Antibody Fv variants against a GFA family protein from Devosia

The site on this GFA family protein from Devosia mixes acidic and basic side chains with exposed nonpolar ones, spread across strands and loops. An antibody has to cover the nonpolar surface while giving nearby charges either a partner or access to water. All structures and binding effects described here are computed predictions, and none is an experimental finding.

Target sequence: MTLHVEGQPISMFQCACLNCQKASGSGHSSIVLLPVDSIRTTGATKSFVRPADSGAKFTRHFCPECGTTVVAESSRAPAFRIVPAGMLAGQNSWFTPNQLIFARSHMEWDLIADHLPRHDAYRPEKQA

Starting Fv: VH: QITLKESGPTLVKPTQTLTLTCTVSGFSVAERNVHWIRQPPGKALEWLGVISYDGRTYYNAAFMSRLTITKDNSKNQVVLTMNNMDPVDTATYYCARINVELLAFAYWGQGTLVTVSS VL: DIQMTQSPSSLSASVGDRVTITCKASQDVMYLLAWYQQKPGKAPKLLIYDASNRVTGVPDRFSGSGYGTDFTFTISSLQPEDIATYFCQQLYSYPYTFGQGTKLEIK

A model of the two together, with the target as the first chain:
Amino acid sequence: MTLHVEGQPISMFQCACLNCQKASGSGHSSIVLLPVDSIRTTGATKSFVRPADSGAKFTRHFCPECGTTVVAESSRAPAFRIVPAGMLAGQNSWFTPNQLIFARSHMEWDLIADHLPRHDAYRPEKQA
Amino acid sequence: QITLKESGPTLVKPTQTLTLTCTVSGFSVAERNVHWIRQPPGKALEWLGVISYDGRTYYNAAFMSRLTITKDNSKNQVVLTMNNMDPVDTATYYCARINVELLAFAYWGQGTLVTVSS
Amino acid sequence: DIQMTQSPSSLSASVGDRVTITCKASQDVMYLLAWYQQKPGKAPKLLIYDASNRVTGVPDRFSGSGYGTDFTFTISSLQPEDIATYFCQQLYSYPYTFGQGTKLEIK
Repeated sequence: MTLHVEGQPISMFQCACLNCQKASGSGHSSIVLLPVDSIRTTGATKSFVRPADSGAKFTRHFCPECGTTVVAESSRAPAFRIVPAGMLAGQNSWFTPNQLIFARSHMEWDLIADHLPRHDAYRPEKQA
Repeated sequence: QITLKESGPTLVKPTQTLTLTCTVSGFSVAERNVHWIRQPPGKALEWLGVISYDGRTYYNAAFMSRLTITKDNSKNQVVLTMNNMDPVDTATYYCARINVELLAFAYWGQGTLVTVSS
Repeated sequence: DIQMTQSPSSLSASVGDRVTITCKASQDVMYLLAWYQQKPGKAPKLLIYDASNRVTGVPDRFSGSGYGTDFTFTISSLQPEDIATYFCQQLYSYPYTFGQGTKLEIK
């Protein structure tokens, strides 16, 4: 199972929603957002679908051999793919999150850089 | 060199099914997504849909009931099928690909004009 | 669907003029906006990607700017070969919608 990524990320951010906490086993997920045309997978994956907080369907694609989440997608944003920054381990020193979303569920024990803009839920439409 | 070329009939009668083939070179449809876009004469371009490298499809909801995109990886071809053609479907049909570094449609076929009339 | 509204629909200008075309998106598309040039009988040619970046080989007189919903395309000094129709397109969400186009003529 191999994830192939080309081109530049659209955005890099951290999310502290409860589902991201459960999925990462941490206080947040660290996310690289990519256009669908910039990625492909080779090898077998299995998927798990759940409702997201927005009401959209959120799908995780994971390696059936090791259980690692390789890529995710939301039915709300089908032109994007959601890649855990850890999936790019060894090649992710450039990971520079620009914000924390769902800060309303962020836990005090989980240290996130003080300077990051924080949003209680999704990023407001008119903010970068 | 990346090229795309559309082929198929240029005249279709109302209610008939249109089938267009996009033959690509310089990349594999098993590794890249291919999009279909049309342009009615004198009007805006309309994005129709995409087939992913793995065969998944996403269609513009306006055409979804009539539109099927398929591919043959061994022939490096993508096929557009649109049912129940109407004169308003008269357009130039393009297959196109996004350049992943640019995140925009850098590669277009020459296009094929399809006229729908009695 | 995200609607892309272009202004003006047509434009007549003299060689050497500065030409400005605007594109407004009905929703925030970030920087995921492209500008294309299309000459009669030809496929669109990509000029600007990510709202403001010129494709390699595109002359310096072409530029783009904007973020979110309001975008501008500029030709700093119009040349005779720039006669064409110009389109914006958002690449933020499906369907990838285009502006209706601006037909540019030389007077």

Residues are numbered sequentially along each chain, not by an antibody scheme. In the starting model, the heavy chain meets the charged target residues E6, D37, R40 and E73, while the light chain covers target I10, P78, A79 and F80. Each round is compared with the parent sequence, meaning the best design up to that point.

Round 1. Heavy R32Y replaces a CDR-H1 arginine that forms a salt bridge with target E6 and sits near the like charge of target R40. The variant is a far poorer predicted binder and is dropped. The model cannot place it with confidence, so there are no new contacts to interpret. Loss of the salt bridge may contribute, but the cause of so large a fall is unclear.

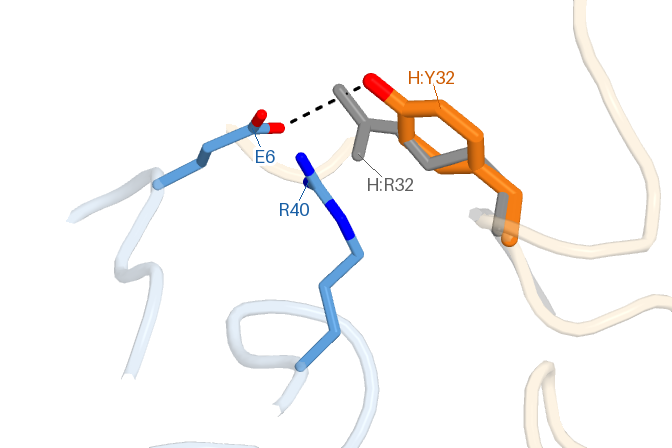
Heavy R32Y is shown with target E6 and R40, with the old side chain in gray, the new one in orange and the target's residues in blue. Here and below, any dashes link polar atoms that lie close in one sampled model; the description keeps to bonds found in a majority of the models.

Round 2. Heavy Y58I changes a CDR-H2 tyrosine that rests against target P78. The modelled interaction gets weaker, and the parent sequence stands. Isoleucine makes no consistent contact with the target. Aromatic faces pair well with proline rings, and the shorter, branched side chain probably cannot reach this one.

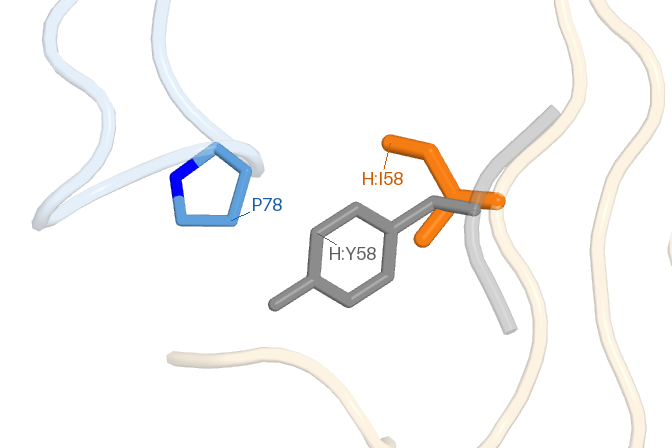
Heavy Y58I is shown beside target P78.

Round 3. Light Y31H alters a CDR-L1 tyrosine that hydrogen bonds to the backbone of target P9 and I10. The mutation is predicted to improve binding and joins the parent sequence. Histidine lies against target I10 without those hydrogen bonds, and the framework residue light Y67 loses its contact with target A128. The smaller ring may fit more comfortably, though the contacts alone do not explain the gain.

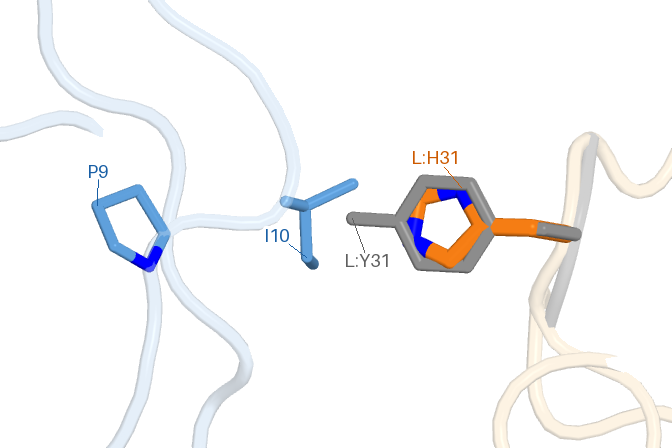
Light Y31H is shown with target P9 and I10.

Round 4. In CDR-L3, light Y92Q exchanges a tyrosine that leans on target F80 for glutamine. This variant is inferior by the score, so tyrosine stays. Glutamine still touches target F80, but a flexible polar amide is probably a poorer partner for the phenyl ring than another aromatic ring is.

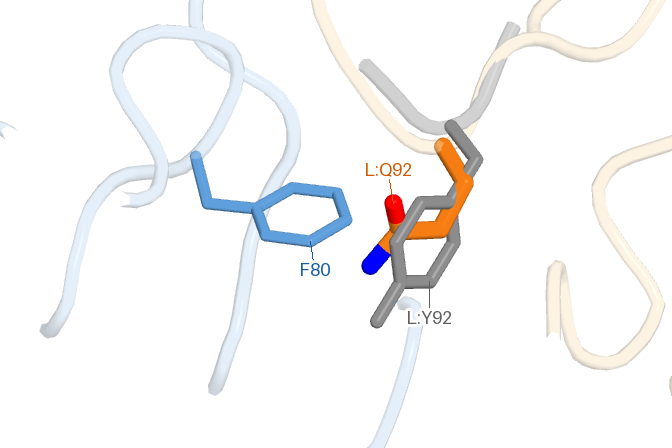
Light Y92Q is shown next to target F80.

Round 5. Heavy L103N replaces a CDR-H3 leucine in contact with target P35. The result is a better predicted binder and becomes the parent sequence. Asparagine keeps the proline contact and shows no new hydrogen bond to the target, so the contacts leave the improvement unexplained. One possibility is that a smaller, polar residue better suits the loop's shape or its exposure to water.

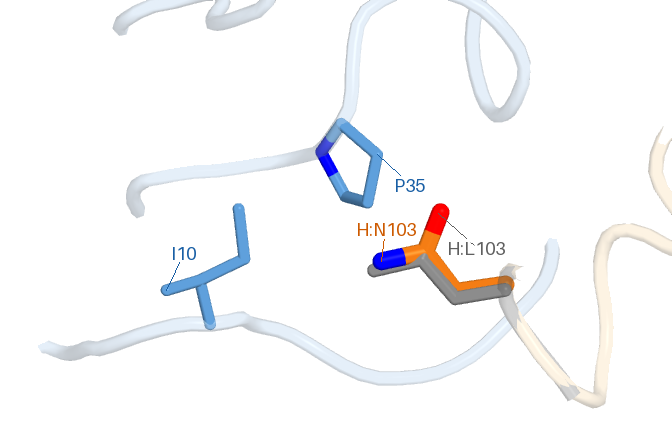
Heavy L103N is shown with target I10 and P35.

Round 6. Heavy E101L removes a CDR-H3 glutamate that hydrogen bonds to the backbone of target G7. Predicted binding is about the same, and the mutation is not carried forward. Leucine only grazes target G7, while light D28 gains a contact with target K126. The hydrogen bond may be worth little on balance, since a carboxylate gives up favorable hydration to form one.

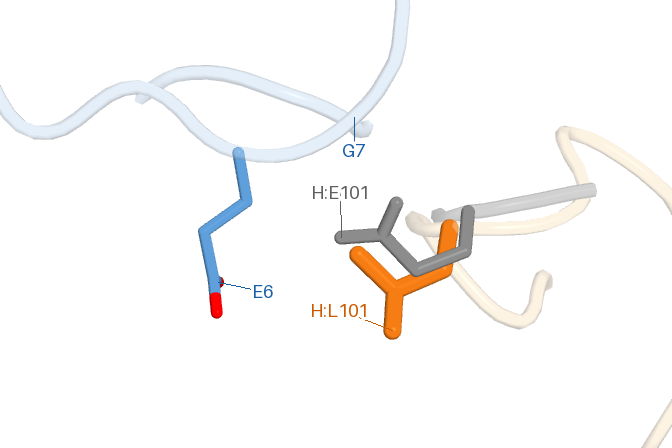
Heavy E101L is shown near target E6 and G7.

Round 7. Heavy N33Y enlarges a CDR-H1 asparagine that, in the parent sequence, both touches target D37 and hydrogen bonds to it. The modelled interaction holds about level, and asparagine remains. Tyrosine lies against target V36 and D37 without the hydrogen bond, and heavy V100 now also reaches target D37. Broader packing may offset the lost polar contact.

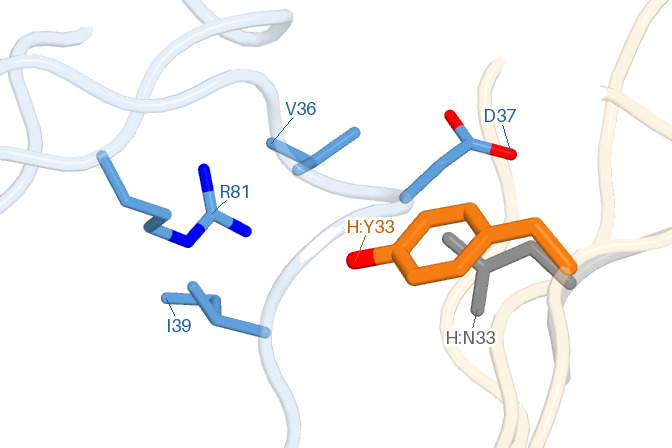
Heavy N33Y is shown among target V36, D37, I39 and R81.

Round 8. Light Y94M substitutes methionine for a CDR-L3 tyrosine that covers target P78 and A79. The mutation is predicted to be harmless but brings no clear gain, leaving the parent sequence as it is. Methionine covers the same residues, and heavy Y58 gains a hydrogen bond to target R81. A flexible nonpolar chain appears able to stand in for the ring here.

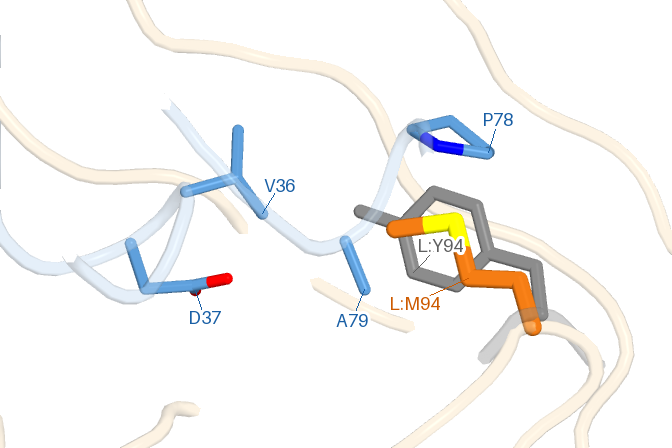
Light Y94M is shown with target V36, D37, P78 and A79.

Round 9. Heavy N33L puts leucine in place of the asparagine that contacts and hydrogen bonds to target D37. By the score the two designs are roughly equal, and the parent sequence is kept. Leucine touches target V36 and D37, and heavy V100 again picks up target D37. As with tyrosine, added packing seems to make up for the missing hydrogen bond.

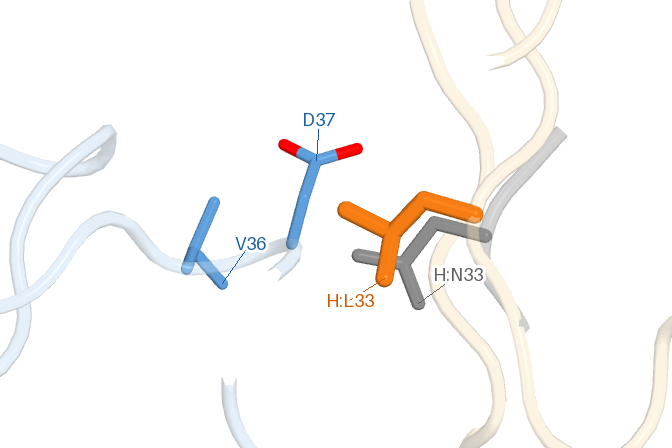
Heavy N33L is shown beside target V36 and D37.

Round 10. Heavy E31D shortens a CDR-H1 glutamate that lies against target R40. Predicted binding hardly moves, so glutamate stays. Aspartate forms a salt bridge with target R40, but heavy R32 now sits close to that same positive charge. The attraction and repulsion may cancel, or a surface salt bridge may simply add little.

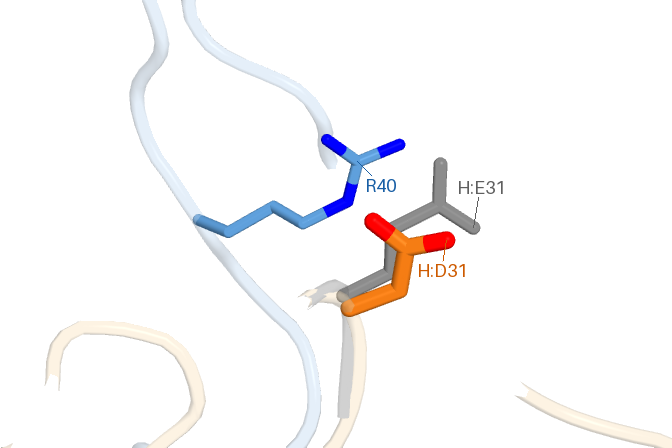
Heavy E31D is shown with target R40.

Round 11. Heavy N33H swaps the asparagine that hydrogen bonds to target D37 for histidine. This is a comparable predicted binder and is not adopted. Histidine hydrogen bonds to the backbone of target V36 and touches both V36 and D37, while heavy V100 gains contact with target D37. Similar outcomes for aromatic, aliphatic and polar replacements suggest that the position can trade one kind of contact for another.

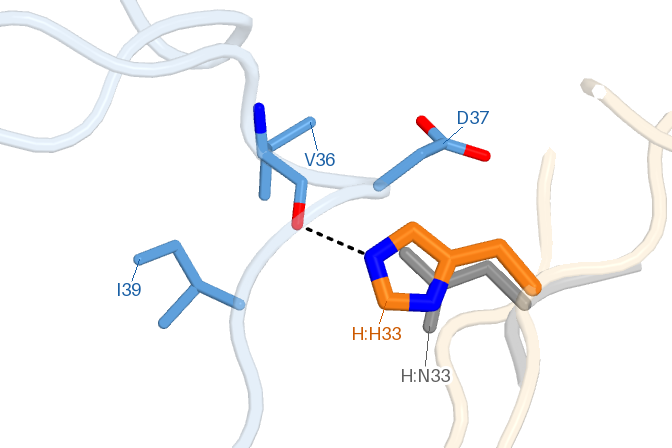
Heavy N33H is shown near target V36, D37 and I39.

Round 12. Light Y96F takes the hydroxyl off a CDR-L3 tyrosine that sits against target A79. The change is predicted to be neutral, and the parent sequence keeps tyrosine. Phenylalanine preserves the contact, which suggests that the ring provides it and the hydroxyl adds little.

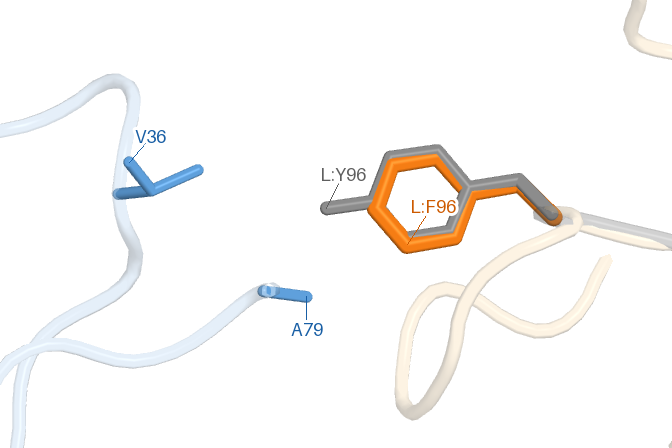
Light Y96F is shown with target V36 and A79.

Round 13. Light H31I replaces the histidine from round 3, which rests on target I10. The mutation is predicted to impair binding and is set aside. Isoleucine holds no lasting contact with the target, despite the nonpolar partner nearby. Taken with the tyrosine result, this suggests that shape and reach count for more here than hydrophobicity.

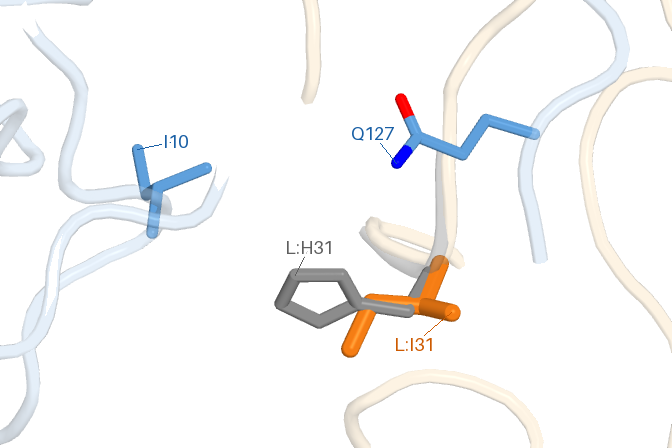
Light H31I is shown with target I10 and Q127.

Round 14. Heavy R32Y is now made in the parent sequence carrying light Y31H/heavy L103N, where the arginine still forms its salt bridge with target E6. The modelled interaction is essentially unchanged, and arginine is retained. Tyrosine hydrogen bonds to target E6 and lies against it, plausibly replacing what the salt bridge supplies. The contrast with round 1 may reflect the changed background or the uncertainty of that earlier model; either way, the salt bridge does not appear indispensable.

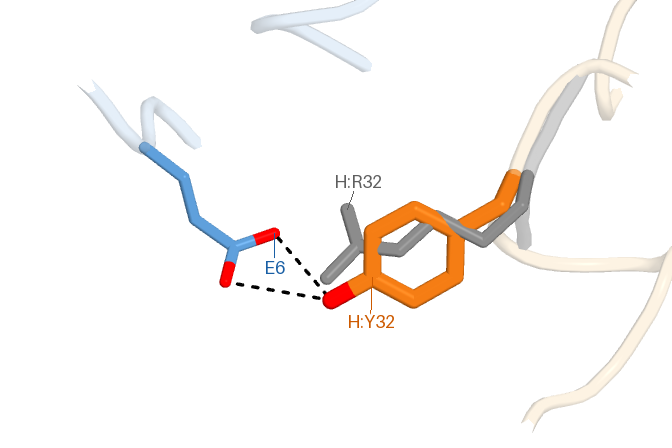
Heavy R32Y is shown beside target E6.

The best design overall carries light Y31H/heavy L103N. It is a far better predicted binder than the starting Fv, and its interface is modelled with confidence.

Final Fv: VH: QITLKESGPTLVKPTQTLTLTCTVSGFSVAERNVHWIRQPPGKALEWLGVISYDGRTYYNAAFMSRLTITKDNSKNQVVLTMNNMDPVDTATYYCARINVELNAFAYWGQGTLVTVSS VL: DIQMTQSPSSLSASVGDRVTITCKASQDVMHLLAWYQQKPGKAPKLLIYDASNRVTGVPDRFSGSGYGTDFTFTISSLQPEDIATYFCQQLYSYPYTFGQGTKLEIK

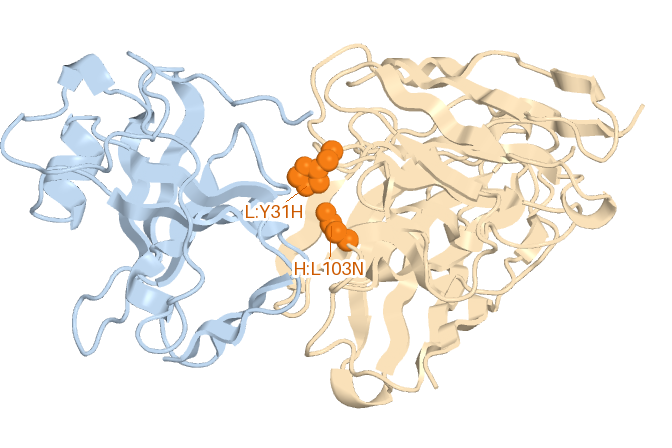
The whole final complex is shown with the target in pale blue, the binder in pale orange and the side chains of light H31 and heavy N103 as orange spheres.

On the nonpolar part of this site, the predictions favor rings: heavy Y58 against target P78, light Y92 against target F80, and the compact light H31 against target I10, which light M30 and L32 also cover. Beside target P35 they prefer asparagine to leucine at heavy 103. They disfavor isoleucine at heavy 58, glutamine at light 92, and both tyrosine and isoleucine at light 31. Around target A79, methionine at light 94 or phenylalanine at light 96 serves about as well as tyrosine.

On the charged part, arginine at heavy 32 is the safer predicted partner for target E6, because tyrosine is tolerated only in the improved background. Heavy H35 hydrogen bonds to target D37, heavy Y53 hydrogen bonds to target T41, and heavy R56 pairs with target E73, though no round tests their importance. Heavy positions 31, 33 and 101 accept the replacements tried without a predicted gain. Overall, the predictions favor matching side-chain shape to each patch over simply adding hydrophobic bulk or another salt bridge.